Our target is a bacterial protein of the RidA family. The site we are looking at spans two helices and their neighbouring loops, where small nonpolar patches lie among polar and charged side chains, many of them acidic.

Here is the target: MFKPISTNQAPAAIGPYSQAVDLGNMLFISGQIPLDPNTMEFVSEDIEAQTHQVMKNVGAILKEAGLDYQHLAKASIFLDSMDDFSKVNDIYASYLSEPYPARAAVEVSRLPKGAKVEIEAIAVKN

And here is the starting design, a helical minibinder of 93 residues: GLLEIMREFVHEVEELLEEVAGDRETQRELSEIMQEAHAELVAIHLEYLARVRRGEGSEEELEREALREMEEILEPAREEFREALERYRRRQQ

A model of the two together, with the target as the first chain:
């Protein structure tokens, strides 16, 4: 049985999903796009600022579950353009330390609301 | 650049965390110091990006200002690391 996680420090779940679900040992985090949780608007059209906000949203959800970035075991990075990969990767890495989570990065046709980056993640407790 | 300083800081903390791998209390303490400092570095980086976008100076000048601000965050953080490690090492004696 899973427990939904909710915090007002990450964008509200407006739809049939939770910000994350806690399975006890593992936390499944819904894909985060660069919405400001207070305004529900993109923080910027700049990819670097968008990536920081995505990571902040992931971090807020982790914190609500009693975890931090060090608990990330898997991250999936979705980009509207692979031209942004290097900048996204550098900022993403600045939130992490070894051991790094498993990761995929792919280009997609379109992201929600025209975001340039989306990250979904799995965290493991302990 | 700014991202390089942030990455170097994370690497520095990784090395410290490995040094104290057998002591969860010290690891938690170092991680908390790191997370607080990193949040401030991110805020500086975001302000730099915003100032560049607004044209508030040359990128070179704005980068130098941001680097100075980051060093002001990093100096006390490194002192806190040293203090935490000193307490750990004394407990190991």

All the structures and binding effects we discuss are computed, and none is measured.

At the start, the binder's first helix lays Leu3, Met6 and Val10 against the target's Ile91, Ser94 and Ser97. From its second helix, His38 hydrogen-bonds to the backbone of target Ser94, while Val42, His45, Leu46 and Leu49 cover the region around target Glu48, Ala49 and His52. Every mutation is made in the binder, and each design is built on the running best and compared with it.

## Design 1

Binding with Leu3Phe and Leu46Ala is predicted to worsen. In the starting binder, Leu3 rests on target Ile91, and Leu46 on target Ala49 and His52. The variant has no reliable placement. A rigid ring may crowd one patch, or alanine may leave the other uncovered. We keep the starting design.

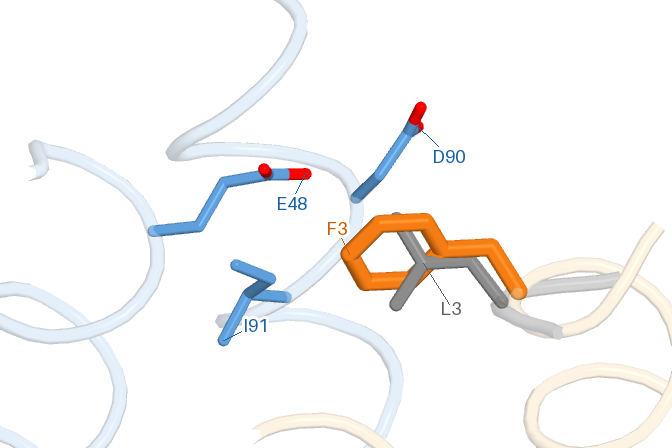
Leu3Phe overlaid on the earlier pose near target Glu48, Asp90 and Ile91, with the old side chain gray, the new one orange and target residues blue. Only one of the repeated predictions is pictured each time, with dashes for its possible hydrogen bonds; the text follows the consensus of the predictions, so the two can differ.

## Design 2

When Leu3His is introduced, the modelled complex is tighter. Histidine keeps the contact with target Ile91 and also reaches Lys87 and Asp90. A polar ring plausibly suits this charged border of a nonpolar patch. Elsewhere, binder Met6 meets target His52 and binder Arg7 meets target Asp90, although binder Glu4 also nears that acid and binder Val42 leaves target Tyr95. This becomes the running best.

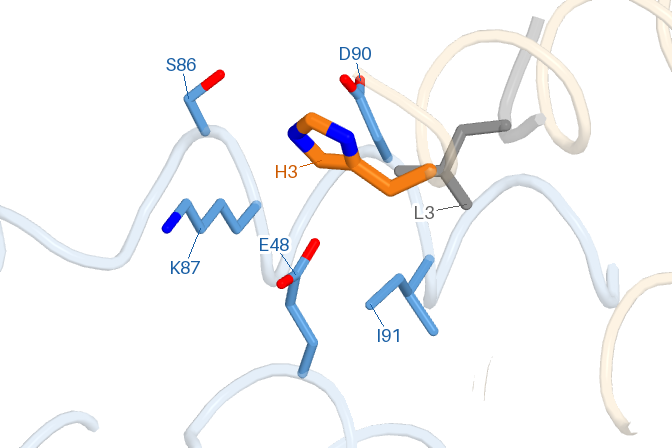
Leu3His beside target Lys87, Asp90 and Ile91.

## Design 3

For the Glu18Asp and Leu46Asn variant, binding probably deteriorates sharply. Glu18, on the binder's first helix, sits near target Glu98, and aspartate retains that like charge. Asparagine offers less nonpolar surface to target Ala49 and His52 than leucine does. That may be the cost, but we have no dependable structure to check, and we keep neither mutation.

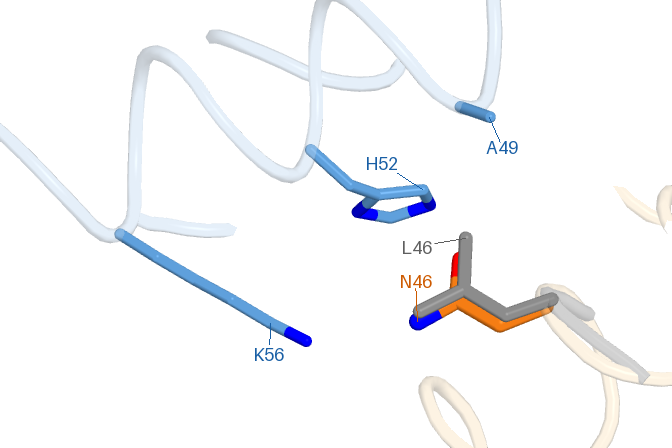
Leu46Asn overlaid on the earlier pose, with target Ala49, His52 and Lys56.

## Design 4

Predicted binding with His38Asn and His45Gln worsens greatly. In the running best, His38 hydrogen-bonds to target Ser94 and leans on Tyr95, while binder His45 hydrogen-bonds to target Glu48 and His52. Amides can make hydrogen bonds too, yet no convincing complex emerges. The shape of at least one ring seems to matter, and both histidines stay.

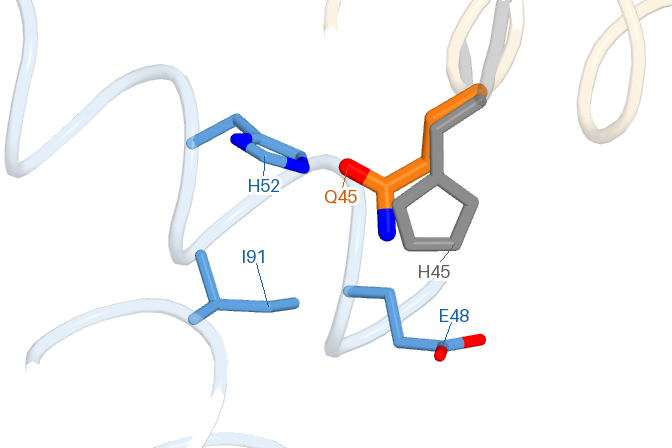
His45Gln overlaid on the earlier pose, with target Glu48, His52 and Ile91.

## Design 5

When His3Trp and Arg7Met are introduced, the computed complex is much weaker. Both sit on the binder's first helix, facing target Asp90. Methionine cannot replace arginine's salt bridge to that acid, and tryptophan may be too bulky beside target Lys87 and Ile91. The variant's placement is uncertain, and we drop the pair.

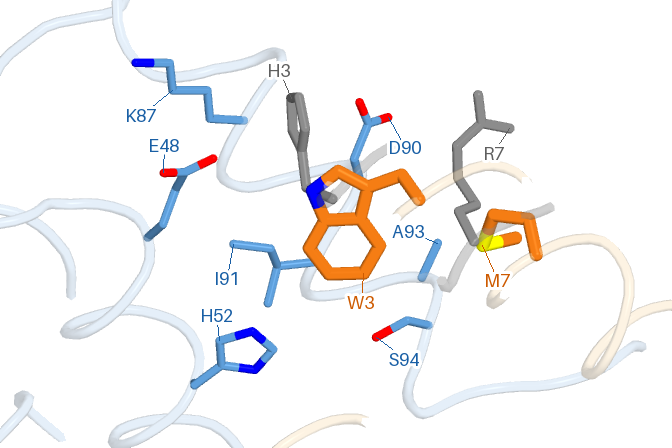
His3Trp and Arg7Met near target Lys87, Asp90, Ile91 and Ala93.

## Design 6

For the variant with Glu18Ala, Leu46Phe and Arg53Tyr, binding probably falls steeply. Alanine removes a like charge near target Glu98, which ought to help. But phenylalanine may fit poorly against target Ala49 and His52, and tyrosine may lose the hydrogen bond from Arg53, on the binder's second helix, to target Ser44. No trustworthy arrangement appears, and the running best stands.

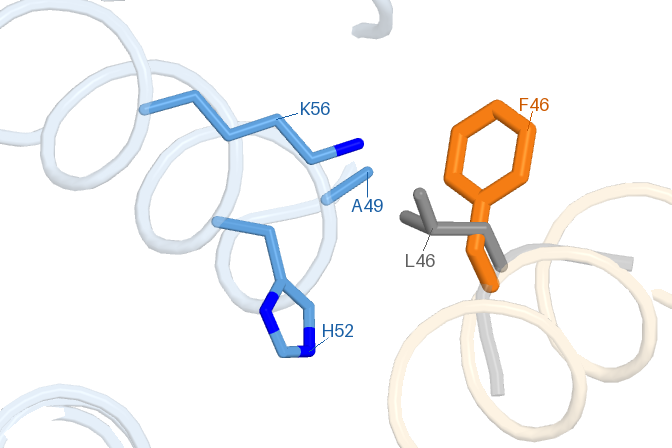
Leu46Phe overlaid on the earlier pose, with target Ala49, His52 and Lys56.

## Design 7

Binding with Glu4His, His38Gly and Leu49Gly is expected to worsen severely. The first mutation removes a negative charge near target Asp90. The glycines, however, strip away side chains covering the target's Ser94 and Tyr95 and its Asp46, Glu48 and Ala49. Glycine also tends to loosen helices, another possible reason that no clear complex forms. We discard all three.

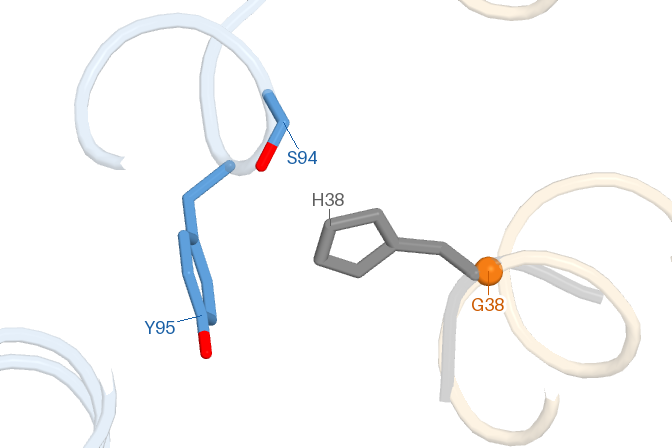
His38Gly overlaid on the earlier pose, with target Ser94 and Tyr95.

## Design 8

When His11Phe and Leu49Val are introduced, the predicted complex is far weaker. His11, on the binder's first helix, only grazes target Tyr100, whereas binder Leu49 lies against target Asp46, Glu48 and Ala49. Valine is shorter and less suited to a helix, so we might suspect it, but the variant has no reliable structure and the mutations come together. Neither is kept.

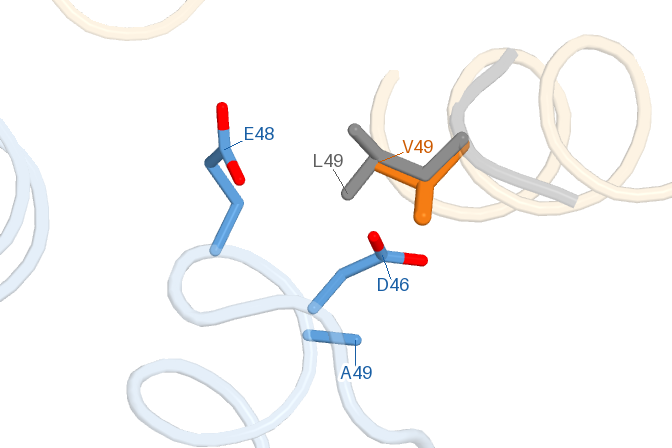
Leu49Val beside target Asp46, Glu48 and Ala49.

## Design 9

For the His11Gln and Leu46Glu variant, binding probably improves. Glutamate gives up leucine's contact with target Ala49, but stays against His52 and forms a salt bridge with target Lys56. Binder Gln11 makes no lasting contact, and binder Arg7 and Leu49 let go of target Ala93 and Asp46, respectively. The new charge pair is a likely explanation, though it is not tested alone. Both mutations enter the running best.

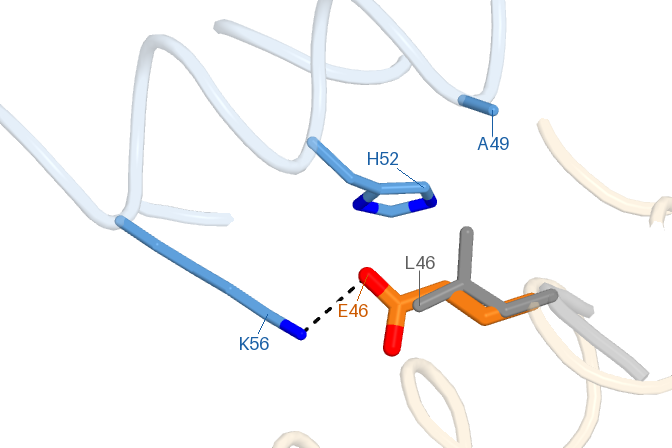
Leu46Glu beside target Ala49, His52 and Lys56.

## Design 10

Modelled binding with His3Glu and His38Arg worsens greatly. Binder His3 now hydrogen-bonds to target Glu48 and touches Asp90, so glutamate would put an acid between acids. Arginine may be too long to reproduce the hydrogen bonds from binder His38 to target Ser94. The variant cannot be placed with confidence, and we set it aside.

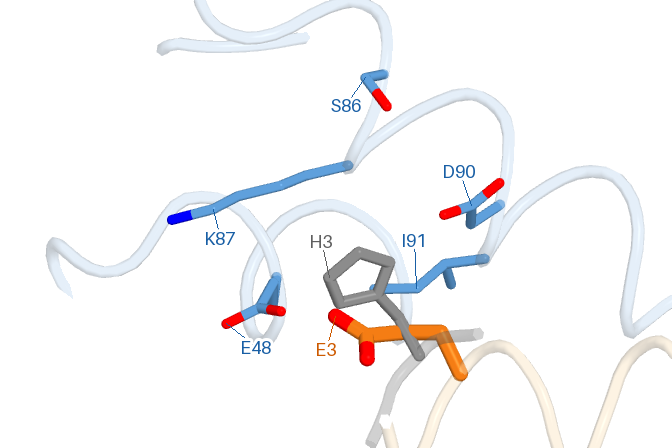
His3Glu among target Glu48, Lys87, Asp90 and Ile91.

## Design 11

When Leu49Lys is introduced, the complex is predicted to be much weaker. We might expect target Glu48 to welcome a positive charge, yet no credible binding arrangement remains. Leucine lies against that residue and target Ala49, so this single mutation suggests that nonpolar fit matters more here than an opposite charge. Leucine stays.

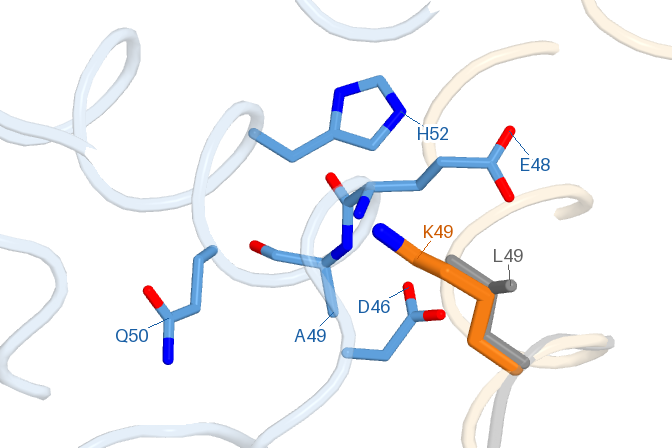
Leu49Lys overlaid on the earlier pose, with target Asp46, Glu48 and Ala49.

## Design 12

For the His3Ala and Val42Asp variant, predicted binding deteriorates sharply. Alanine is probably too short to span target Lys87, Asp90 and Ile91. Val42, on the binder's second helix, sits against target His52, where aspartate might pay a price for shedding water. Without a dependable structure, both remain possibilities, and we keep neither mutation.

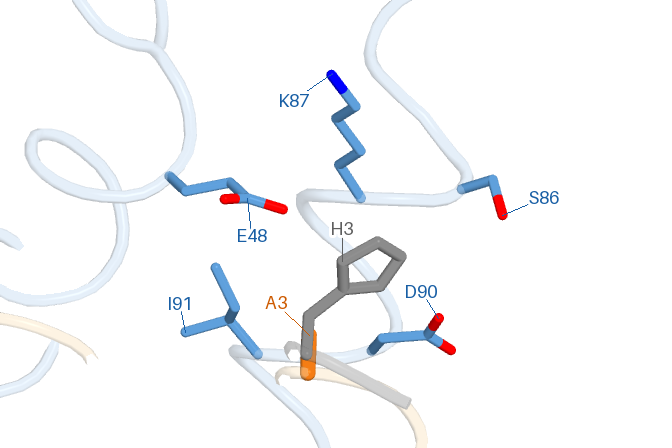
His3Ala near target Lys87, Asp90 and Ile91.

## Design 13

Binding with Glu46Ala and Arg53Gln is computed to worsen severely. Alanine cannot form the salt bridge to target Lys56, and glutamine may fall short of target Ser44. The complex is no longer well defined, which suggests that this end of the binder's second helix relies on at least one of its long, charged side chains. We retain both originals.

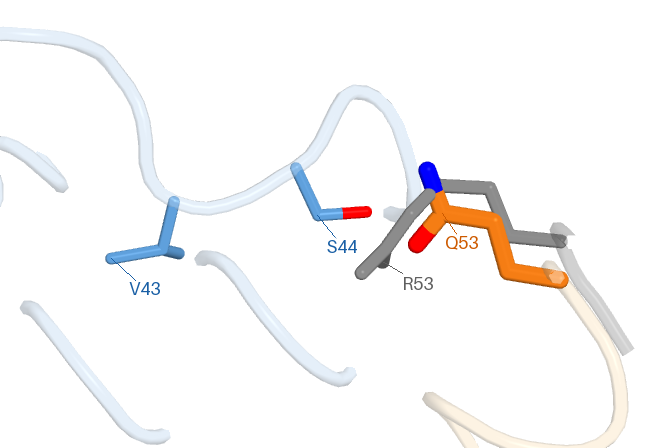
Arg53Gln near target Val43 and Ser44.

## Design 14

When Arg7Phe is introduced, the modelled complex is far weaker. In the running best, arginine lies along target Asp90 and forms a salt bridge with it, while the variant finds no convincing position. A flexible, positive side chain appears to suit this acidic neighbourhood better than a rigid, nonpolar ring. We keep arginine.

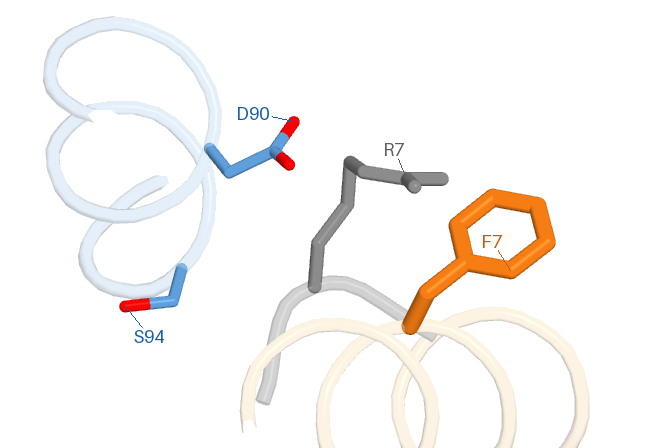
Arg7Phe overlaid on the earlier pose, with target Asp90 and Ser94.

## Design 15

For the Met34Lys variant, binding is expected to improve. Methionine, on the binder's second helix, merely brushes target Ser97. Lysine hydrogen-bonds to that serine and to the backbone of target Leu96, so its amino group seems a better match for the loop's exposed oxygens. Binder Glu14 loses a hydrogen bond to target Tyr100, but this still becomes the running best.

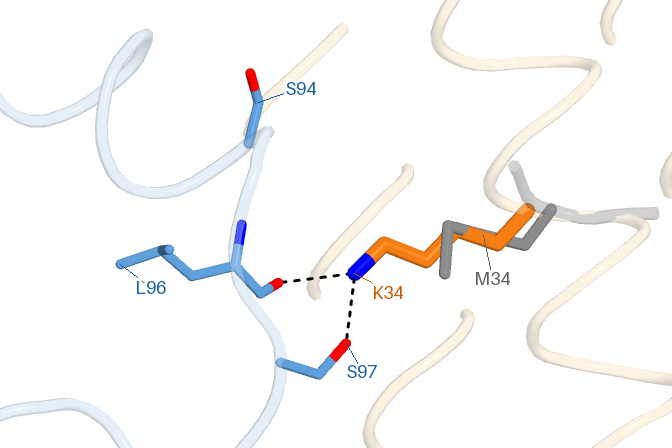
Met34Lys beside target Ser94, Leu96 and Ser97.

## Design 16

Predicted binding with His3Leu, Gln35Thr and Phe81Leu improves. The restored leucine gives up histidine's contact with target Lys87 and its hydrogen bond to Asp90, and nestles against target Asp90, Ile91 and Ser94. The binder shifts: its Met6 moves from target His52 to Ser94, its Gln11 reaches target Ser97, and its Arg7 trades the salt bridge with target Asp90 for contact with Ala93. That bridge is evidently dispensable in this arrangement.

Binder positions 35 and 81, on the second and third helices, have no persistent target contact before or after, though they might act through the fold. So we cannot credit leucine at position 3 alone. All three mutations go forward.

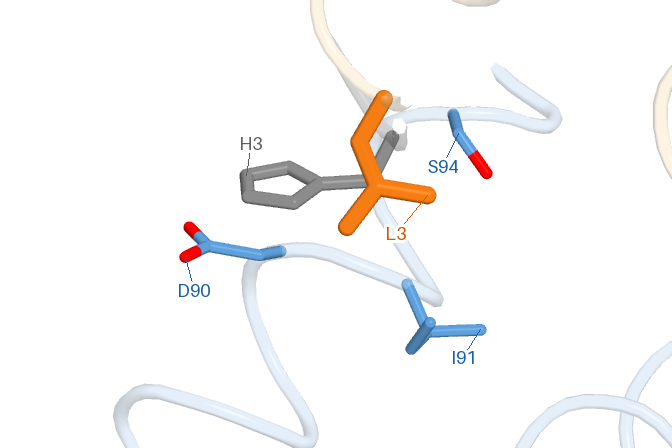
His3Leu near target Asp90, Ile91 and Ser94, with the old binder overlaid on the new pose.

## Design 17

When Lys34Leu, Glu46Asn and Arg53Pro are introduced, the computed complex is much weaker. Each original residue now makes a salt bridge: binder Lys34 with target Asp68, binder Glu46 with target Lys56, and binder Arg53 with target Asp46. The replacements are all neutral, and proline may also disrupt the helix. No reliable complex emerges, and the running best stands.

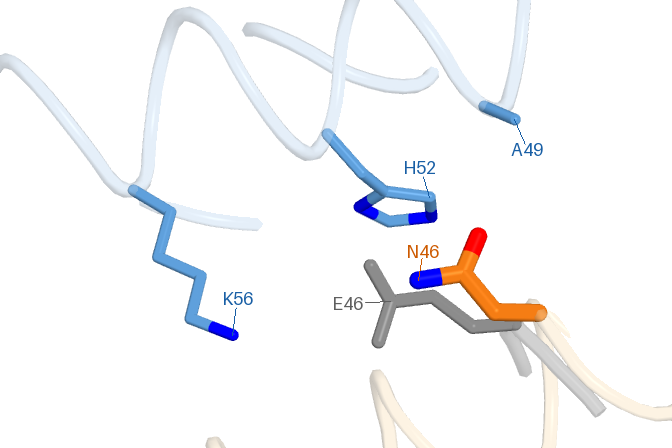
Glu46Asn near target Ala49, His52 and Lys56.

## Design 18

For the His45Arg variant, predicted binding deteriorates steeply. Binder His45 hydrogen-bonds to target His52, and with arginine the binder's position becomes uncertain. Together with the earlier glutamine variant, this suggests that a compact ring places the hydrogen bond in a way that flexible polar side chains do not. Histidine stays.

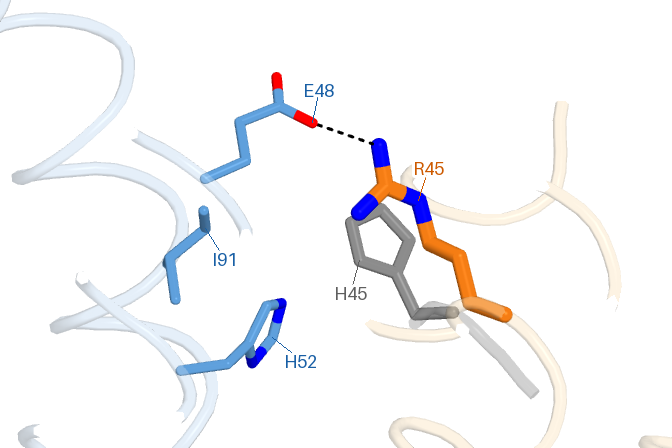
His45Arg among target Glu48, His52 and Ile91.

## Design 19

Binding with Arg7Glu and Arg53Tyr is predicted to worsen greatly. Where arginine touches target Ala93, glutamate instead sits against target Asp90, bringing like charges together. Tyrosine loses the salt bridge to target Asp46 and finds no steady partner. The binder shifts, gaining hydrogen bonds to target Ser94 and Ser97, while its Leu3, Met6 and Gln11 lose contacts with those serines. Poorer charge matching at both ends plausibly outweighs the gains, and we keep neither mutation.

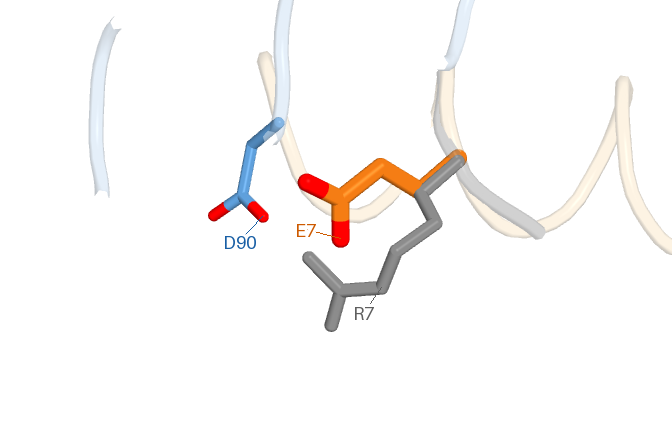
Arg7Glu beside target Asp90, with the old binder overlaid on the new pose.

## What the target wants

The overall best is design 16: GLLEIMREFVQEVEELLEEVAGDRETQRELSEIKTEAHAELVAIHEEYLARVRRGEGSEEELEREALREMEEILEPAREELREALERYRRRQQ

It carries His11Gln, Met34Lys, Gln35Thr, Leu46Glu and Phe81Leu, with position 3 back at leucine. Its interface is modelled with confidence, and it is predicted to bind far better than the start.

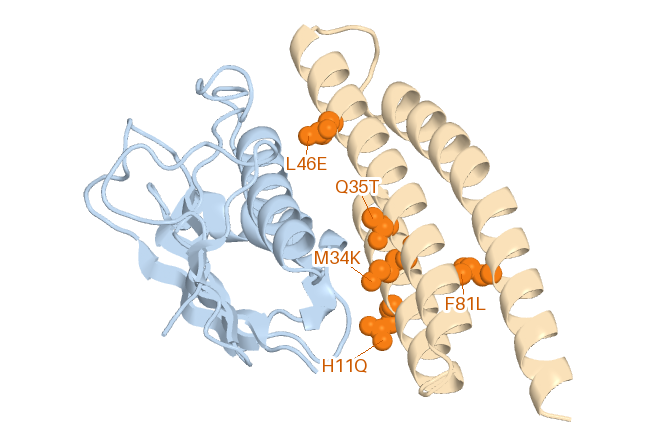
The final complex, with the target pale blue, the binder pale orange and side chains that differ from the start as orange spheres.

At the centre, the predictions favor compact side chains on the binder's second helix: His38 for target Ser94 and Tyr95, Val42 and His45 for target His52, and nonpolar Leu49 against target Glu48. Single mutations support the choices at 45 and 49, while the evidence at 38 and 42 comes from combined changes.

Around that centre, they favor long side chains of complementary charge: binder Lys34 by target Asp68, binder Glu46 by target Lys56, and binder Arg53 by target Asp46. On the first helix, they favor leucine or histidine at position 3 over target Ile91, depending on the rest of the design, and arginine at position 7 near target Asp90 and Ala93.

The predictions argue against acids facing target Asp90, against new bulky aromatics at binder positions 3, 7 and 46, and against glycine or proline in the second helix, although most of these come with other mutations. They also discourage adding positive charge simply because the site is acidic: lysine is predicted to help at position 34, but lysine at 49 and arginine at 45 each cost a great deal.